Editing an antibody Fv against a DUF806 family protein

The target, a DUF806 family protein from Bacillota: MNEYDVFGFLNSDEINNYMNEIRGNEIDVPQIYTGTPDQGFIQNKNAPWIRITAIPGDEVTYADDKRLIEYPRVQIDFWILNYKVEELLKLEQMIYDKMFAHGFERYYKNHNRDVDMTDLQMVQGNFEYQGFSLNED

The starting antibody Fv: VH: QVQLVQSGAEVKKPGSSVKVSCKASGYTTKVLVVHWVRQAPGQGLEWIGYIIPLLGEAEYNQKFKDKATITADESTNTAYMELSSLRSEDTAVYYCARLKNPPDYWGQGTLVTVSS VL: DIQMTQSPSTLSASVGDRVTITCSASSSVNNVHWYQQKPGKAPKLLIYTTSKLQSGVPARFSGSGSGTEFTLTISSLQPDDFATYYCHQDNYLPLTFGQGTKVEVK

Residues marked heavy or light belong to the binder, and all others to the target. Numbering runs sequentially along each chain, with no antibody scheme.

The site centres on the target's loop residue Y83, which both antibody chains touch. The heavy chain also meets helical V85, E86 and L89 and strand residue R113, while the light chain meets loop residues G24, N44, K45 and D119.

Every structure and change in binding here is predicted, not measured. Each design is made from the best design so far, and its edits are kept only if the prediction improves.

Problem. Heavy Y50 and light L95 both rest against Y83. Does heavy Y50->F/light L95->F make the modelled association less stable?

Solution. Yes, it is predicted to be far less stable, with no reliable pose. Losing a hydroxyl or adding a ring beside Y83 could be responsible.

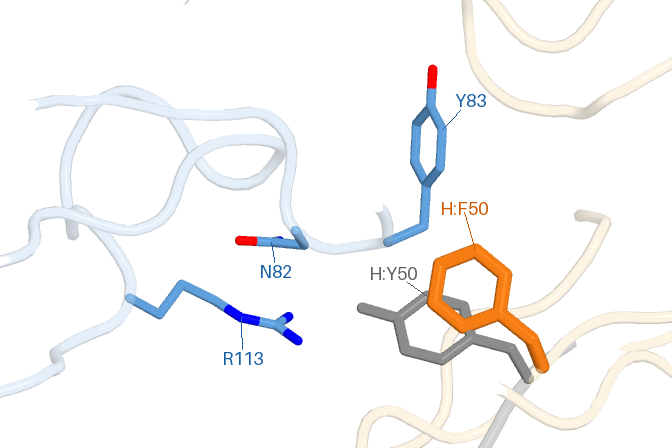
Heavy Y50->F near N82, Y83 and R113, with the old side chain gray, the new one orange and target residues blue. Dashes in these pictures mark polar contacts in a single prediction; the text counts only contacts that most of the models share.

Problem. Heavy V31 touches V85 and L89. Would heavy V31->A be expected to bind less well than the best design so far?

Solution. No, comparable binding is predicted, and valine stays. Alanine keeps V85 and trades L89 for E86, suggesting that valine's extra methyl groups contribute little.

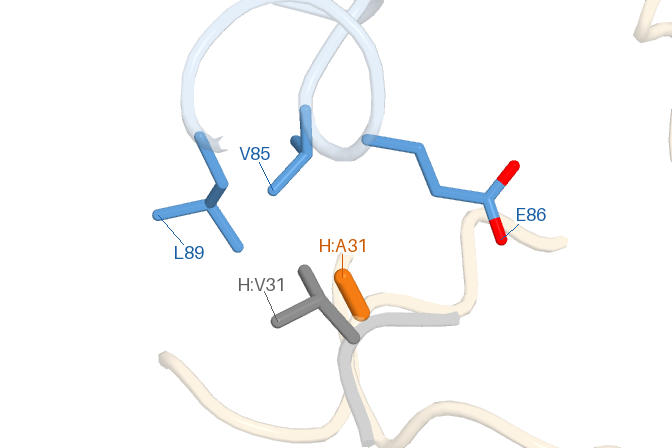
Heavy V31->A near V85, E86 and L89.

Problem. In CDR-L3, light N91 hydrogen-bonds through its backbone to N44, which light Y92 also touches. What would you expect from light N91->H/Y92->F?

Solution. Much weaker binding is expected. The complex is too uncertain to show whether the added imidazole or the missing hydroxyl matters.

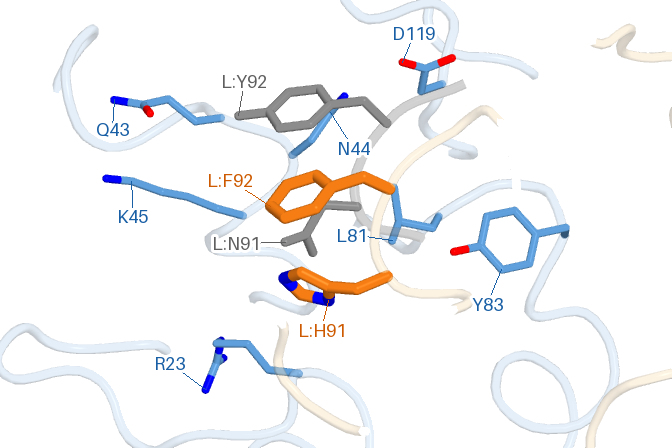
Light N91->H/Y92->F near Q43, N44 and K45.

Problem. Light Y92 lies against N44. True or false: light Y92->W changes predicted binding very little.

Solution. False; predicted binding deteriorates sharply. No dependable contacts emerge, but the broader indole may not fit against this loop.

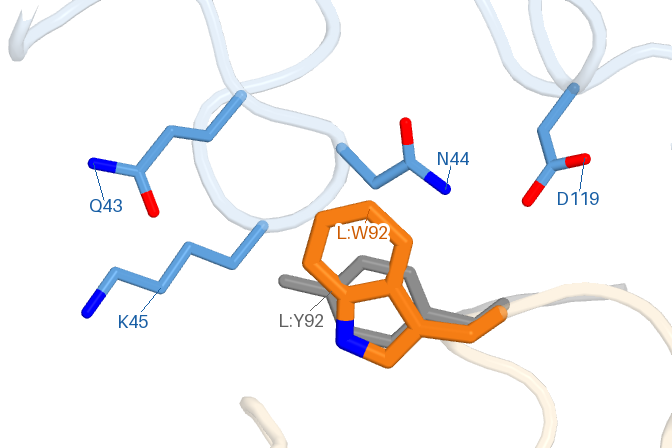
Light Y92->W, overlaid on the earlier pose, near Q43, N44 and D119.

Problem. Light N30 touches K45 and hydrogen-bonds to its backbone. Light L93 touches Y83 and D119, its backbone bonding to the latter. Rate light N30->L/L93->T as positive, negative or null for computed affinity.

Solution. Strongly negative, the prediction says, leaving the pose unclear. Leucine cannot make asparagine's side-chain hydrogen bond, and threonine offers less nonpolar surface than leucine; either could hurt.

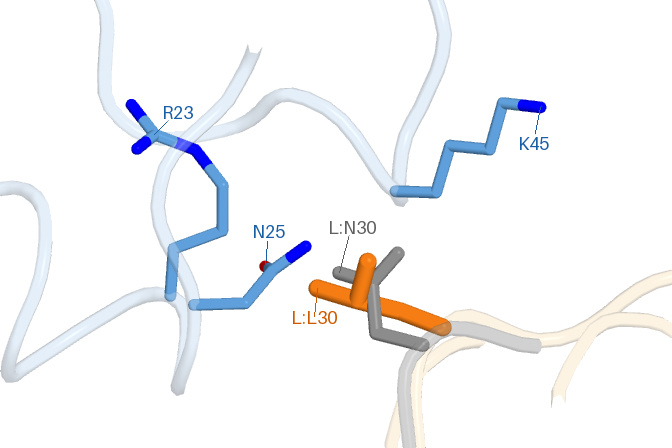
Light N30->L near R23, N25 and K45.

Problem. Heavy V31, in CDR-H1, sits against V85 and L89. Which direction does predicted affinity move with heavy V31->H?

Solution. Downward, as computed, with no trustworthy pose. Since alanine is tolerated, histidine may be too large or polar for this hydrophobic patch.

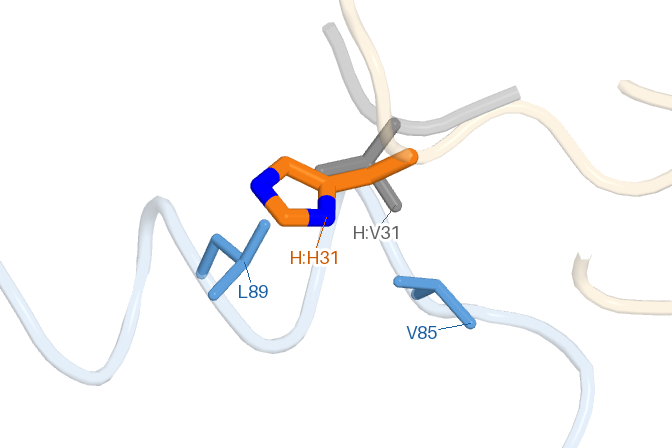
Heavy V31->H near V85 and L89.

Problem. Light N30 bonds to the K45 backbone, and light T49 touches G24. Does light N30->P/T49->S make the predicted association less stable?

Solution. Yes, modelled stability falls greatly, and the binder's placement is uncertain. Proline removes a hydrogen-bonding amide and constrains the loop, while serine loses a methyl group. Both are plausible causes.

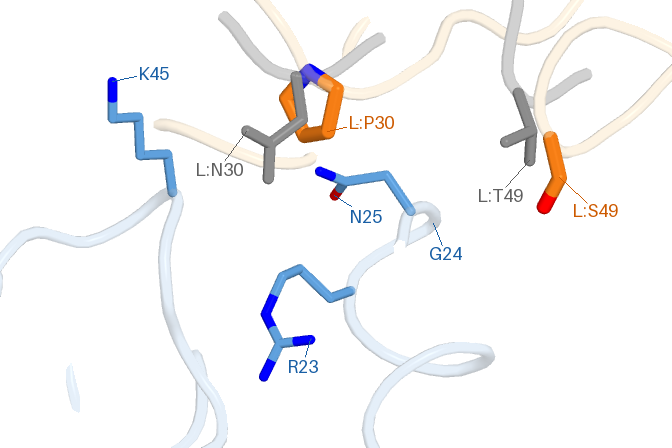
Light N30->P/T49->S near G24, N25 and K45.

Problem. Heavy Y50 contacts Y83, while heavy A58 has no consistent partner. Would weaker binding be expected from heavy Y50->R/A58->Q?

Solution. Yes, much weaker binding is predicted, without a clear pose. A flexible cation may substitute poorly for a ring beside Y83, though the glutamine could also contribute.

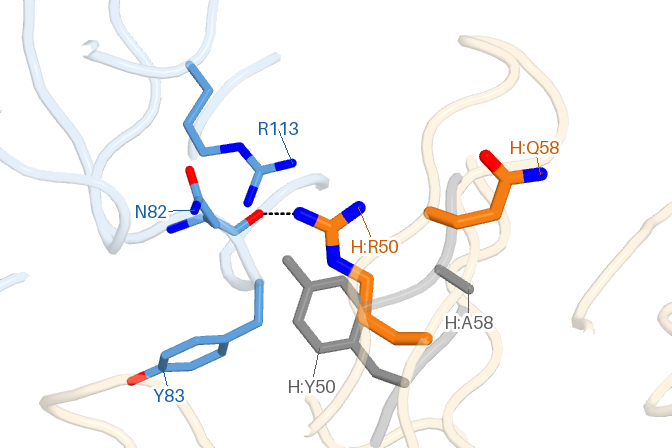
Heavy Y50->R/A58->Q near N82, Y83 and R113.

Problem. Light N30 holds K45, and light L95 touches Y83. What would you expect from light N30->R/L95->M?

Solution. Far weaker binding is expected. No reliable contacts explain it, but arginine brings positive charge near K45, and methionine changes the shape offered to Y83.

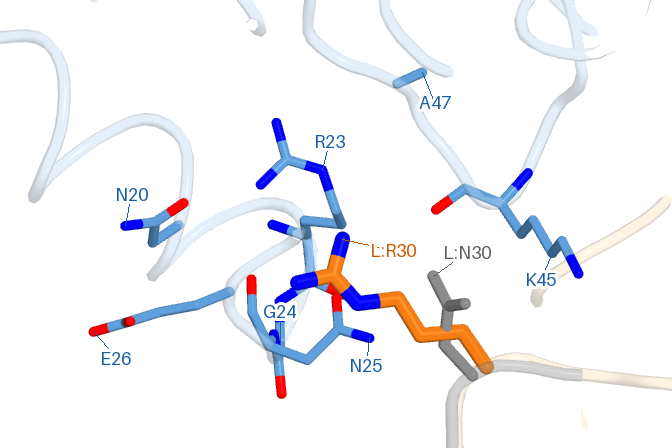
Light N30->R, overlaid on the earlier pose, near R23, N25 and K45.

Problem. Light D90 touches Y83 and hydrogen-bonds to it through its own backbone. True or false: light D90->Y changes modelled binding very little.

Solution. False; computed binding deteriorates badly, and no convincing pose remains. A bulky neutral ring may crowd Y83, and it removes a negative charge near K84.

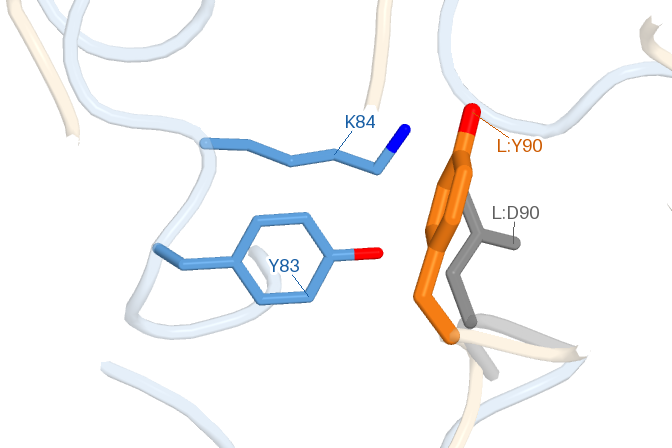
Light D90->Y, overlaid on the earlier pose, near Y83 and K84.

Problem. Light N30 meets K45, while light L93 meets Y83 and D119. Rate light N30->G/L93->K as positive, negative or null for computed affinity.

Solution. Predicted to be strongly negative, with the geometry unresolved. Glycine gives up the amide and lysine puts charge into a packing position, so either may be at fault.

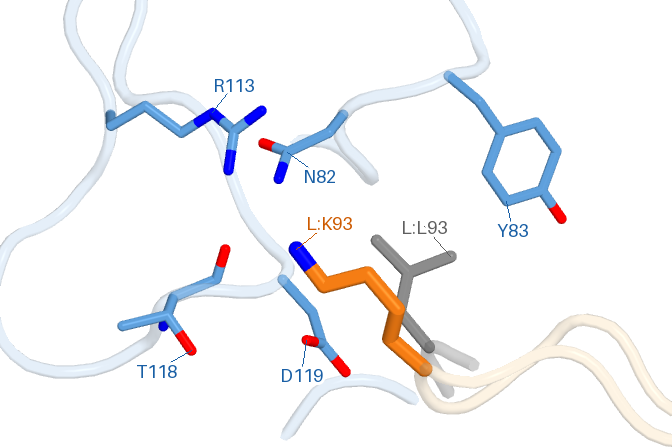
Light L93->K, overlaid on the earlier pose, near Y83, R113 and D119.

Problem. Heavy Y50 leans on Y83, and the light N91 backbone bonds to N44. Which direction does modelled affinity move with heavy Y50->E/light N91->T?

Solution. Steeply downward in the prediction, with no settled pose. Lost aromatic packing could explain it, as could a branched threonine disturbing CDR-L3.

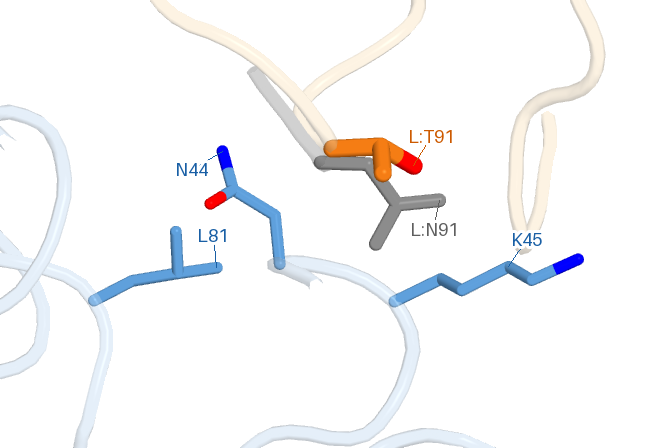
Light N91->T, overlaid on the earlier pose, near N44, K45 and L81.

Problem. Heavy A58 makes no lasting contact, and light D90 engages Y83. Does heavy A58->T/light D90->E make the modelled association less stable?

Solution. No, predicted association becomes more stable, and both edits are carried forward. Light E90 keeps the backbone bond to Y83 and forms a salt bridge with K84, while heavy T58 grazes R113. Glutamate's extra methylene plausibly brings its charge within reach of the lysine, though neither edit is tested alone. Elsewhere, light N30 and N31 gain packing with N25 and G24 respectively, while light N91 and L93 lose their backbone bonds to N44 and D119.

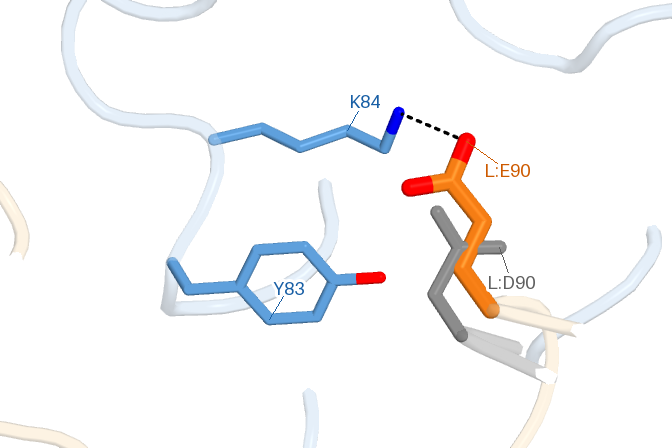
Light D90->E near Y83 and K84.

Problem. Light N91 now only brushes R23, N44 and L81. Would light N91->L be expected to bind less well than the best design so far?

Solution. No; better binding is predicted, and the edit is kept. Leucine restores the backbone bond to N44 and packs against N44 and K45, although light N31 loses its contacts with G24. A backbone bond needs no polar side chain, so leucine can probably keep it while covering nonpolar parts of the target loop.

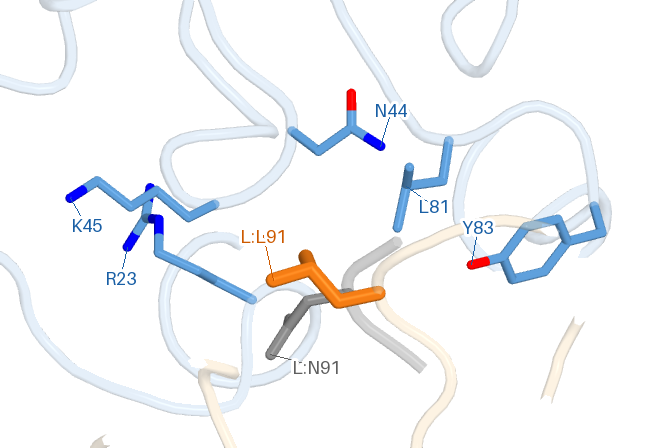
Light N91->L near R23, N44, K45 and L81.

Problem. Neither heavy L55 in CDR-H2 nor heavy L99 in CDR-H3 consistently touches the target. Which direction does predicted affinity move with heavy L55->F/L99->Y?

Solution. Upward, as modelled, and both edits stay. Heavy F55 settles against V85, L88 and H111. Heavy Y99 contacts Y83 and K84 and hydrogen-bonds to K84. The rings seem to span gaps that the leucines leave open, though their separate contributions are unknown. Heavy E57 also gains a hydrogen bond to Q121, while heavy R98 loses its salt bridge with E86 and light L93 its packing with Y83.

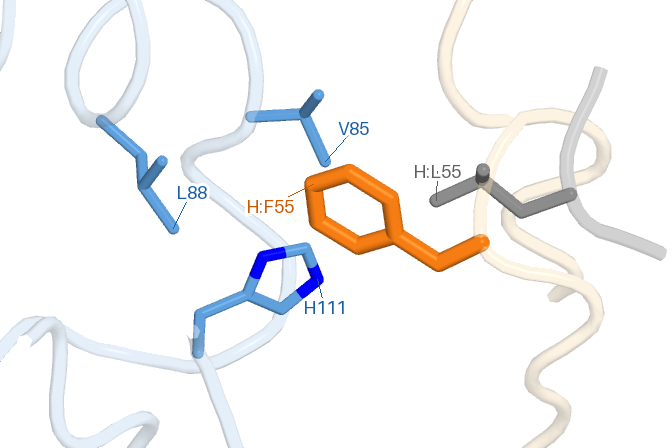
Heavy L55->F near V85, L88 and H111.

The best design overall carries heavy L55->F/A58->T/L99->Y and light D90->E/N91->L. It is predicted to bind far better than the start, with moderate confidence in the modelled interface.

Its sequence: VH: QVQLVQSGAEVKKPGSSVKVSCKASGYTTKVLVVHWVRQAPGQGLEWIGYIIPLFGETEYNQKFKDKATITADESTNTAYMELSSLRSEDTAVYYCARYKNPPDYWGQGTLVTVSS VL: DIQMTQSPSTLSASVGDRVTITCSASSSVNNVHWYQQKPGKAPKLLIYTTSKLQSGVPARFSGSGSGTEFTLTISSLQPDDFATYYCHQELYLPLTFGQGTKVEVK

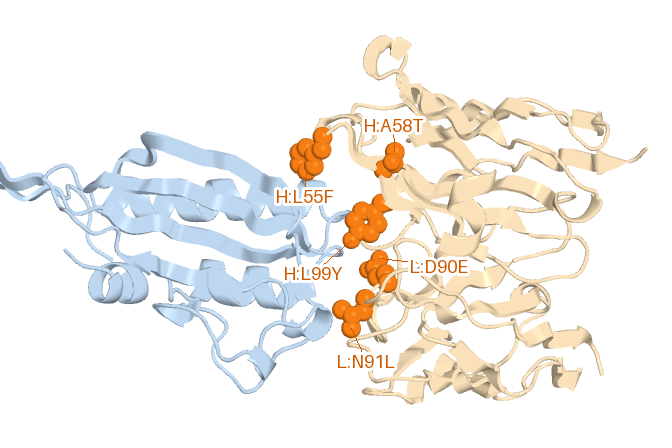
The final complex, with the target pale blue, the binder pale orange and side chains that differ from the start as orange spheres.

For this target, the predictions favor surrounding Y83 with aromatic and aliphatic side chains, here heavy V33, Y50 and Y99 and light L95. For K84, they favor a long acidic partner at light E90 and hydrogen bonds from heavy Y99 and N101. Around this core, they favor hydrophobic cover for V85 from heavy I52 and F55, an acid facing R113 at heavy E59, and light N30, L91 and Y92 against N44 and K45.

They disfavor tyrosine at light 90, tryptophan at light 92 and histidine at heavy 31, where a small nonpolar residue suffices. Every design replacing heavy Y50 or light N30, L93 or L95 also fares far worse in prediction. Those edits all come in pairs, so keeping these residues is prudent, although none is shown to be essential alone.